Engineer: What surface does this nanobody cover on the chemotaxis protein CheW from Brockia lithotrophica?

The target sequence is: MELLRTEGKEGRERESKFVFFRLGSEMYGVDVRYVRSIERLGAVTRVPHSPPYVRGVMNLRGSVIPLVDLRLRLGLPAGETSERTRVLIVNLGDKEIGYIVDEANDVRDLTEASVEPTPEVAKTERARYLAGVARIGEELVLLLDLTRILNEEETQELEEMR

The starting binder is: EVQLVESGGGLVQAGGSLRLFCAASGFTFDGYASAWLRQAPGKRREWVALISGIDIALYADSVKDRFTISRDNAKNTVSLQMNSLKPEDTAIYFCARGEDNGRRLWGQGTQVTVSS

Predicted complex (target, then binder):
């Protein structure tokens, strides 16, 4: 199991900043370095025969962005779109992907947060993309590794939808 | 309306076990964080165990390795298995489930009494 703050690679923990967002009743975080922007969900064009977790594509200032329903990708129950719905525009290499989330919040530095060791990170189907856990006050933040959410074949499939 | 109902409390000898259940009507536990808290006489309510919507379980140090929180999505219940009970575990136990925007739903509680 690998945590986002594995320190051996660069001498000291360097990433400290996460984009926080919500899925259901829980807060999540992803490394800010992968997030290009946070956008409102625009008009969605369905793509026939796409996987269940693909909502379709969205036009963002002339660019066609494939949209992944992050709840469905994680195996969580589907949620309703609302005025708070956001799309995290993520760069993975030369590819752009939009992750639909229930709400997106500010960037915070987790090196200041009370990060608890994760004594048992379950290797369940839903936790397979988990990179670590942080507790800030009474709130639990689940840190996801964006590089694990989609494999190369899945990412290529999304690129073909552009 | 939407409610949480705890059950399974009672009187038990030290060293014994109990299993608490939390049942919900009107909504699902699946994909939402749930927790057990307890309040002993004259003390403030304290966190005991939590299971996240993605099945990560966390425990207070005082109950670690003795208590196990579980969610059964088919029965729409959350449970707390309590082993090796001590008199210090005597309390009213409350089930809670997180909702959007930081709200929490609470049950009425179930009494657990551990005698020496």
């Amino acid at each position: 199991m690998e945590l986002l703050r594995t320190e051996g690679k660069e001498g000291r923990e360097r990433e400290s900043k996460f984009v926080f967002f919500r899925l259901g009743s829980e807060m999540y975080g992803v490394d800010v370095r992968y997030v290009r922007s946070i956008e409102r969900l625009g008009a969605v064009t369905r793509v026939p025969h796409s996987p269940p977790y693909v909502r379709g594509v969205m036009n963002l200032r002339g660019s066609v962005i494939p949209l992944v329903d992050l709840r469905l990708r994680l195996g969580l129950p589907a949620g309703e779109t609302s005025e708070r719905t956001r799309v995290l525009i993520v760069n993975l290499g030369d590819k752009e992907i939009g992750y639909i989330v229930d709400e997106a919040n500010d960037v915070r530095d987790l090196t200041e947060a009370s990060v608890e060791p994760t004594p048992e990170v379950a290797k369940t189907e839903r936790a397979r993309y988990l990179a670590g856990v942080a507790r800030i006050g009474e709130e639990l933040v689940l840190l996801l590794d964006l590089t694990r959410i989609l494999n190369e074949e899945e990412t290529q499939e999304l690129e073909e939808m552009r | 309306e939407v409610q949480l109902v705890e059950s399974g409390g009672g009187l038990v000898q030290a060293g014994g076990s109990l299993r608490l259940f939390c049942a919900a009507s009107g909504f699902t536990f699946d994909g939402y964080a749930s927790a057990w808290l307890r309040q002993a006489p004259g003390k403030r309510r304290e966190w005991v165990a939590l299971i996240s919507g993605i099945d990560i379980a966390l425990y207070a140090d005082s109950v670690k390795d003795r208590f196990t929180i579980s969610r059964d999505n088919a029965k729409n219940t959350v449970s707390l298995q309590m082993n090796s009970l001590k008199p210090e575990d005597t309390a009213i136990y409350f089930c809670a489930r997180g909702e959007d925007n930081g709200r929490r739903l609470w049950g009425q509680g179930t009494q657990v009494t551990v005698s020496s």

Analyst: It covers a patch of strands bordered by helices and loops, with both hydrophobic and charged side chains. All structures and verdicts on binding here are computed, not measured. Numbering is sequential along each chain, without an antibody scheme.

Engineer: Is the candidate with framework Leu50 to Ile a poorer binder than the starting design?

Analyst: No, it is predicted to be equivalent. Either isomer only grazes target Leu140, so moving the branch probably changes little. The starting design remains the current lead.

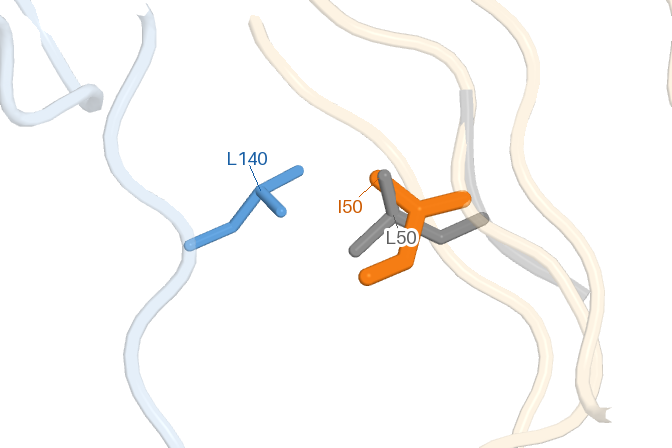
Leu50 to Ile beside target Leu140, with the old side chain gray, the new one orange and target residues blue. In every panel, a dashed line is a polar contact in that particular model; some don't hold up in repeat predictions, and the text doesn't count them.

Engineer: My colleague thinks Asn101 to Leu in CDR3 weakens binding. Do you agree?

Analyst: Yes, the prediction is weaker binding. Asparagine brushes target Arg22, and leucine brushes both that residue and target Arg84. These charged neighbours probably offer a hydrophobic side chain little, and the mutation is dropped.

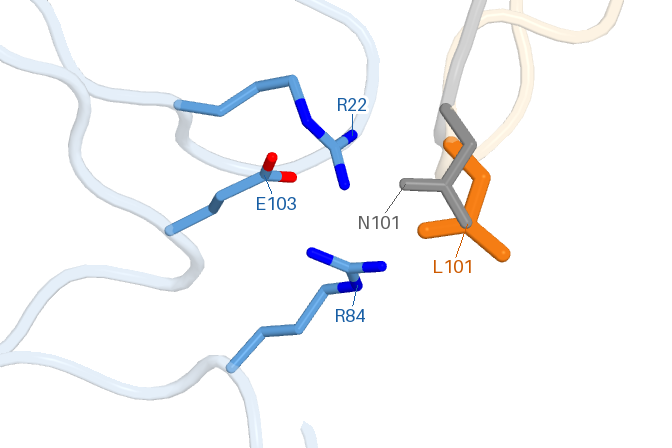
Asn101 to Leu with target Arg22, Arg84 and Glu103.

Engineer: Are Ile54 to Met and Ile56 to Val, together in CDR2, predicted to strengthen or weaken binding?

Analyst: To strengthen it, making this the current lead. Ile54 rests on target Arg126 and Leu142; methionine keeps both and adds Tyr28, Leu74, Leu76 and Leu130. Its flexible chain seems to suit this largely hydrophobic pocket. Binder position 56 shifts from target Ala122, Ala127 and Leu130 to Pro119 and Val133. Binder Asp55 gains a hydrogen bond to target Thr124, while binder Ala33 loses one to target Ser25. This candidate alone cannot divide the credit.

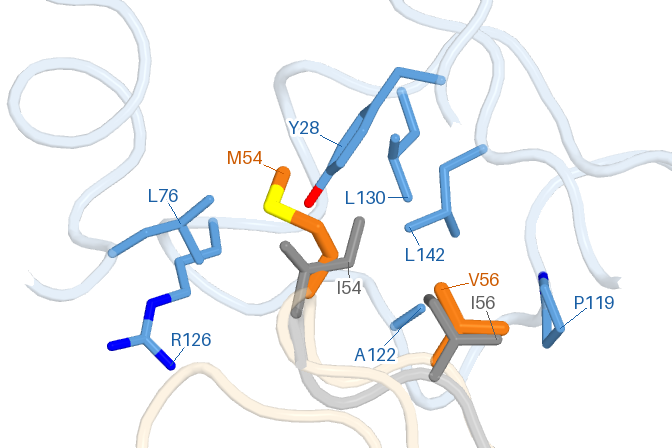
Ile54 to Met and Ile56 to Val among target Tyr28, Leu76, Pro119, Arg126 and Leu142.

Engineer: Does Ala57 to Ile in CDR2 favour binding or disfavour it?

Analyst: The model favours it, so it joins the current lead. Alanine hardly reaches target Pro119, whereas Ile57 forms a backbone-to-backbone hydrogen bond with target Glu120. Binder Asp55 forms another with target Ala122, and binder Met54 adds target Tyr129. A beta-branched residue may encourage the extended shape this pairing needs.

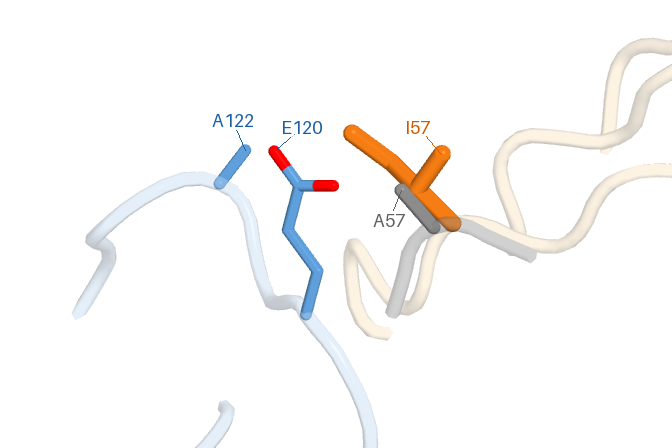
Ala57 to Ile with target Glu120 and Ala122.

Engineer: Tell me whether reverting Val56 to Ile leaves binding better or worse.

Analyst: Worse, as modelled, so valine stays. Both touch target Pro119, but isoleucine trades target Val133 and Leu142 for Leu130. The extra carbon apparently prevents the same fit against the strands.

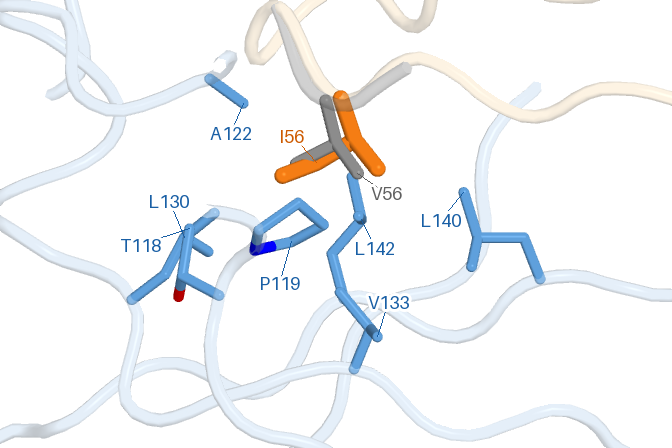
Val56 to Ile with target Pro119, Leu130, Val133 and Leu142.

Engineer: Is Gly31 to Arg with Tyr32 to Ile, both in CDR1, an upgrade?

Analyst: No, a large predicted downgrade, and neither is kept. Arg31 lies against target Pro77, which glycine only skims, but Ile32 largely gives up tyrosine's contact with that proline. The binder also loses Asp30's salt bridge to target Arg126, Met54's contact with target Leu142 and Asp55's backbone bond to target Ala122. The disturbance seems to spread into CDR2.

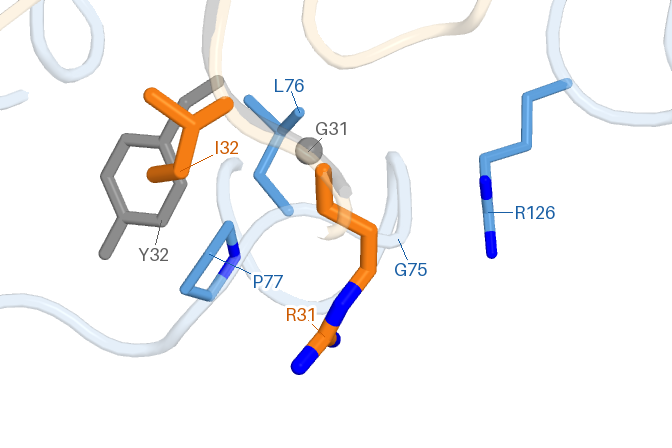
Gly31 to Arg and Tyr32 to Ile near target Leu76, Pro77 and Arg126.

Engineer: Does Gly98 to Ser with Gly102 to Pro, in CDR3, make a poorer binder than the current lead?

Analyst: Yes, poorer by prediction, so both glycines stay. Position 98 remains at the fringe of target Ser25, while Pro102 loses glycine's light contacts with target Arg22, Gly24 and Ser25. The loop may need flexibility, though such faint contacts explain little.

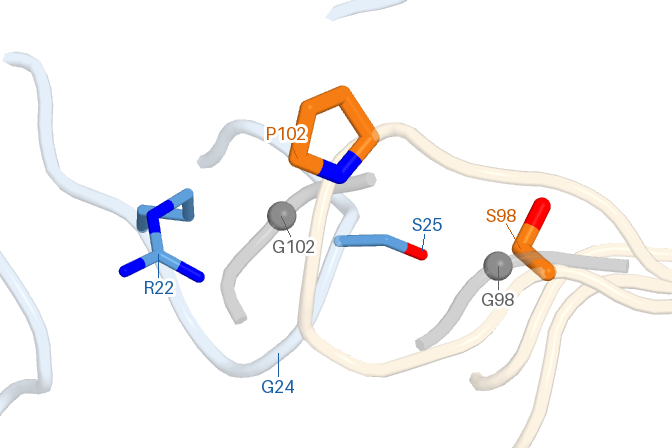
Gly98 to Ser and Gly102 to Pro with target Arg22, Gly24 and Ser25.

Engineer: My colleague expects weaker binding from Ala33 to Asp in CDR1 with Ile57 to Trp. What is your opinion?

Analyst: The prediction agrees, and the pair is set aside. Asp33 gains a hydrogen bond to target Ser25 but puts negative charge against target Glu26, where alanine is neutral. Trp57 leans on target Val121 and Thr124, yet both CDR2 backbone bonds to that target loop disappear, and binder Val56 leaves target Val133 and Leu142. Repulsion, lost pairing or both could be responsible.

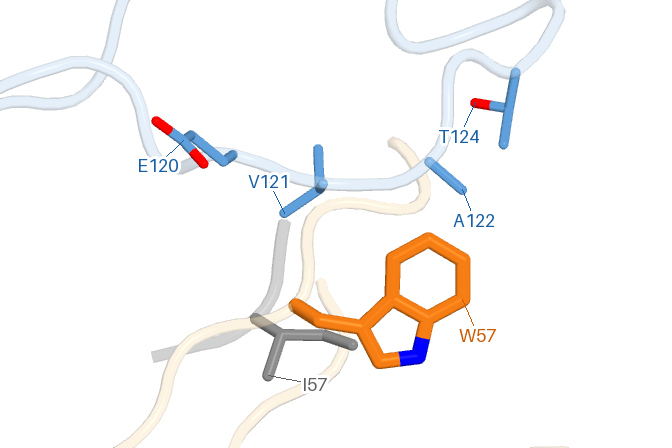
Ile57 to Trp with target Glu120, Val121, Ala122 and Thr124.

Engineer: Is Asp55 to Ile in CDR2 predicted to strengthen or weaken binding?

Analyst: To weaken it greatly, so aspartate stays. Isoleucine still touches target Thr124 but loses the hydrogen bond to it, the salt bridge to target Arg126 and the backbone bond to target Ala122. Binder Asp30's salt bridge and some of Met54's packing go too. New contacts from binder Trp47 and Leu58 apparently cannot replace this polar network.

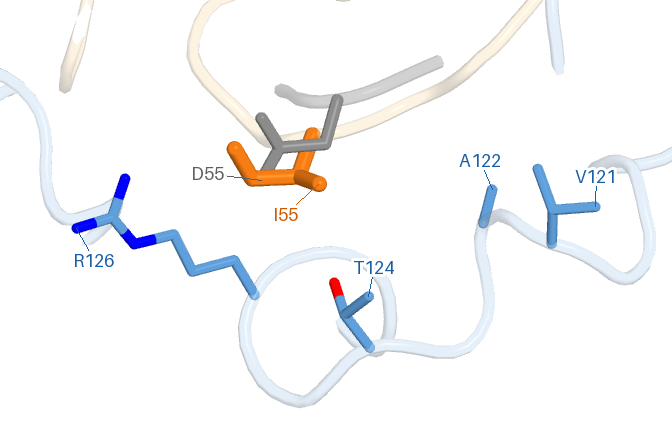
Asp55 to Ile with target Ala122, Thr124 and Arg126.

Engineer: Does Gly31 to Leu with Ala33 to Arg favour binding or disfavour it?

Analyst: It strongly disfavours it in the model, and the current lead stands. Leu31 settles against target Pro77, and Arg33 keeps contact with target Glu26 while adding a backbone hydrogen bond to target Ser25. However, binder Met54 loses target Tyr129, and binder Asp55 loses its backbone bond to target Ala122. Gains in CDR1 may come at CDR2's expense.

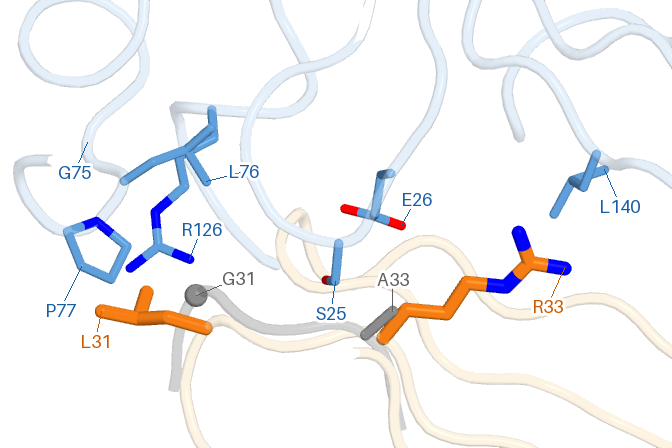
Gly31 to Leu and Ala33 to Arg with target Ser25, Glu26 and Pro77.

Engineer: Tell me whether Met54 to Phe with Gly98 to Ser leaves binding better or worse.

Analyst: Far worse, by prediction, and both are discarded. The candidate has no reliably modelled placement, so its contacts cannot be read. A rigid ring might not fit methionine's pocket around target Tyr28 and Leu142, but Ser98 could also contribute.

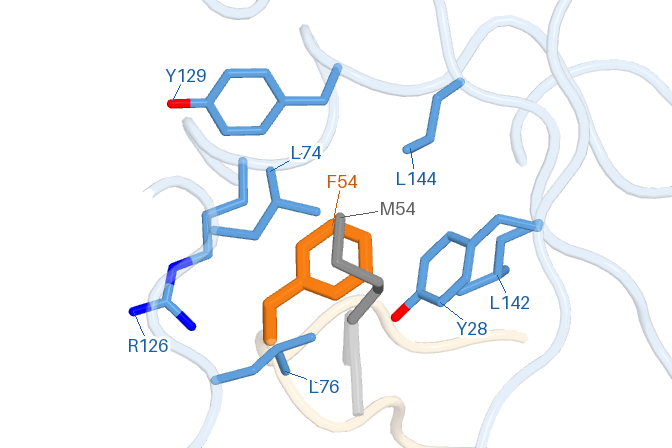
Met54 to Phe with target Tyr28, Leu74, Leu76, Tyr129 and Leu142.

Engineer: Is Ala33 to Tyr, with Arg104 to Val in CDR3, an upgrade?

Analyst: Yes, a predicted upgrade, and it becomes the current lead. Tyr33 sits against target Glu26 as alanine does, and Val104 just reaches target Ser25, whereas arginine has no lasting contact. Binder Asp30 gains a salt bridge to target Lys123, though that lysine also lies near the binder's positive Arg71. The bridge may help, but the local contacts explain little, and neither mutation can take sole credit.

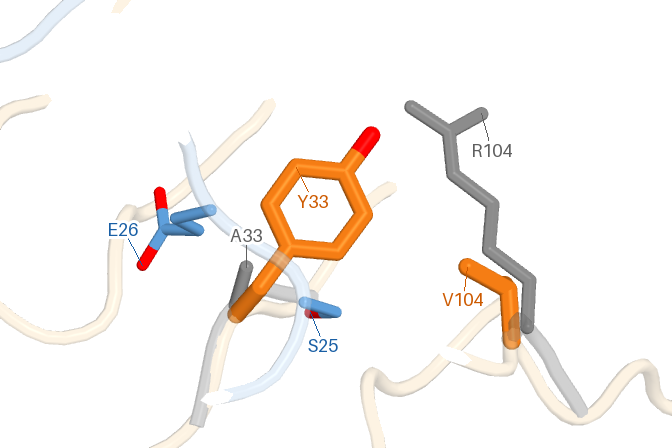
Ala33 to Tyr and Arg104 to Val with target Ser25 and Glu26.

Engineer: Is the candidate with Ser52 to Ala in CDR2 a poorer binder?

Analyst: Yes, it is predicted to be much poorer, so serine stays. Serine fits against target Leu142, while alanine only skims target Glu26, Leu140 and Leu142. Binder Met54 also loses that last leucine. The hydroxyl may help shape the loop, although it shows no hydrogen bond to the target.

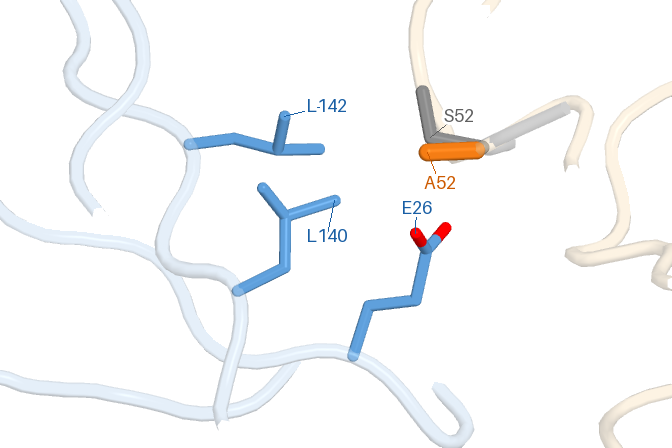
Ser52 to Ala with target Glu26, Leu140 and Leu142.

Engineer: Is my colleague right that Gly53 to Thr, next along CDR2, weakens binding?

Analyst: Yes, computed binding falls sharply, and glycine is retained. Threonine keeps the backbone hydrogen bond to target Glu26 and adds bonds to Glu26 and target Tyr28. But the binder loses Met54's contact with target Leu76, Asp55's backbone bond to target Ala122 and Asp30's bridge to target Lys123. Making room for a side chain probably displaces the loop, outweighing the extra bonds.

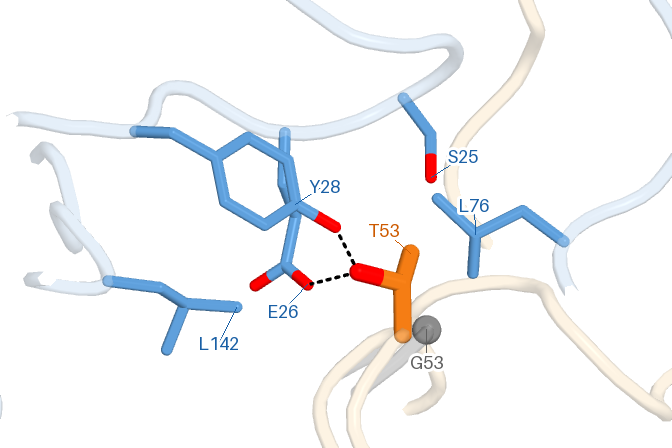
Gly53 to Thr with target Glu26, Tyr28 and Leu76.

Engineer: Is Gly31 to Leu with Leu50 to Gly predicted to strengthen or weaken binding?

Analyst: To weaken it, so neither carries forward. Leu31 makes firmer contact with target Pro77 and Arg126, position 50 still grazes target Leu140, and binder Tyr33 gains target Glu138, Glu139 and Leu140. Meanwhile, binder Asp30, Tyr32 and Met54 lose target Lys123, Pro77 and Tyr28, respectively. That looks like an unfavourable rearrangement, which either mutation could cause.

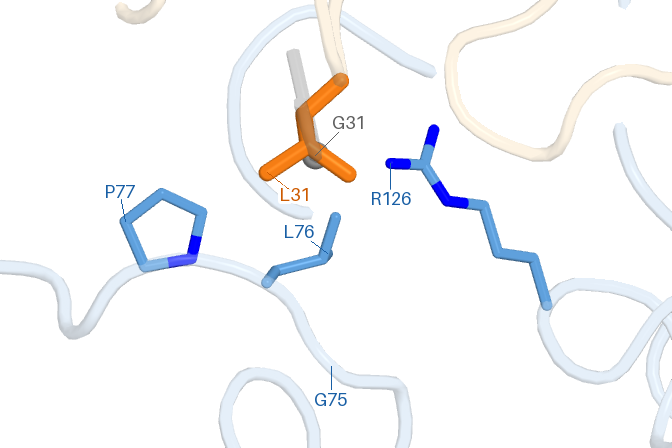
Gly31 to Leu with target Leu76, Pro77 and Arg126.

Engineer: Does Tyr32 to Ile with Gly102 to Phe favour binding or disfavour it?

Analyst: It is predicted to disfavour it heavily, leaving the current lead unchanged. Ile32 keeps contact with target Pro77, and Phe102 spreads over target Arg22, Ser25, Glu26 and Met27, an area glycine barely reaches. Yet binder Asp30 and Asp55 both lose target Lys123. The added bulk may shift the binder, but the two effects are not separated.

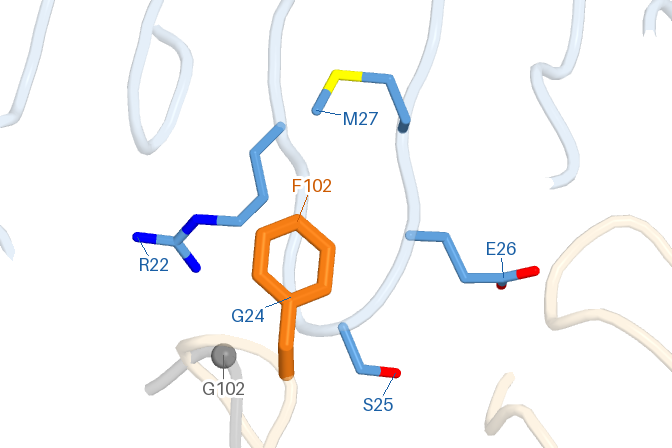
Gly102 to Phe with target Arg22, Ser25, Glu26 and Met27.

Engineer: Which design is best overall?

Analyst: The one combining Ala33 to Tyr, Ile54 to Met, Ile56 to Val, Ala57 to Ile and Arg104 to Val. Its predicted binding is far better than the starting design's, and its interface is modelled with confidence.

Its sequence is: EVQLVESGGGLVQAGGSLRLFCAASGFTFDGYYSAWLRQAPGKRREWVALISGMDVILYADSVKDRFTISRDNAKNTVSLQMNSLKPEDTAIYFCARGEDNGRVLWGQGTQVTVSS

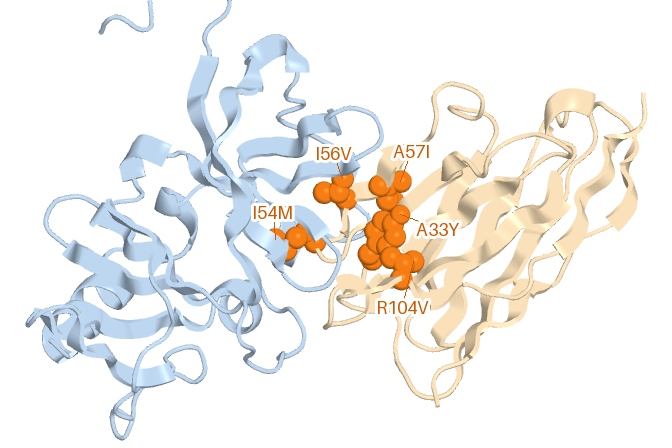
The final complex, with the target pale blue, the binder pale orange and side chains that differ from the start as orange spheres.

Engineer: So what does this target want from a binder?

Analyst: The predictions favour an interface carried by CDR2. At binder position 52 they prefer serine against target Leu142, and at 53 glycine, bonded through its backbone to target Glu26. Flexible Met54 fills the pocket lined by target Tyr28, Leu74, Leu76, Tyr129, Leu130 and Leu142. Binder Asp55 supplies negative charge for target Arg126, and the binder's compact Val56 fits target Pro119, Val133 and Leu142. Binder Ile57 lies along the target loop, where it and Asp55 pair with the backbone of Glu120 and Ala122.

Around that core, the favoured design has binder Asp30 bridging target Lys123 and Arg126, binder Tyr32 against target Pro77, and the binder's Tyr33 and Val104, supported only as a pair.

The predictions discourage enlarging binder positions 53 or 56, removing Ser52's hydroxyl, or making Asp55 or Asn101 hydrophobic. Candidates with aromatic rings at 54 or 57, aspartate at 33, or replacements for glycines 31, 98 or 102 also fare worse, though always alongside another mutation. Above all, they favour preserving CDR2's packing and backbone bonds over adding contacts that disturb them.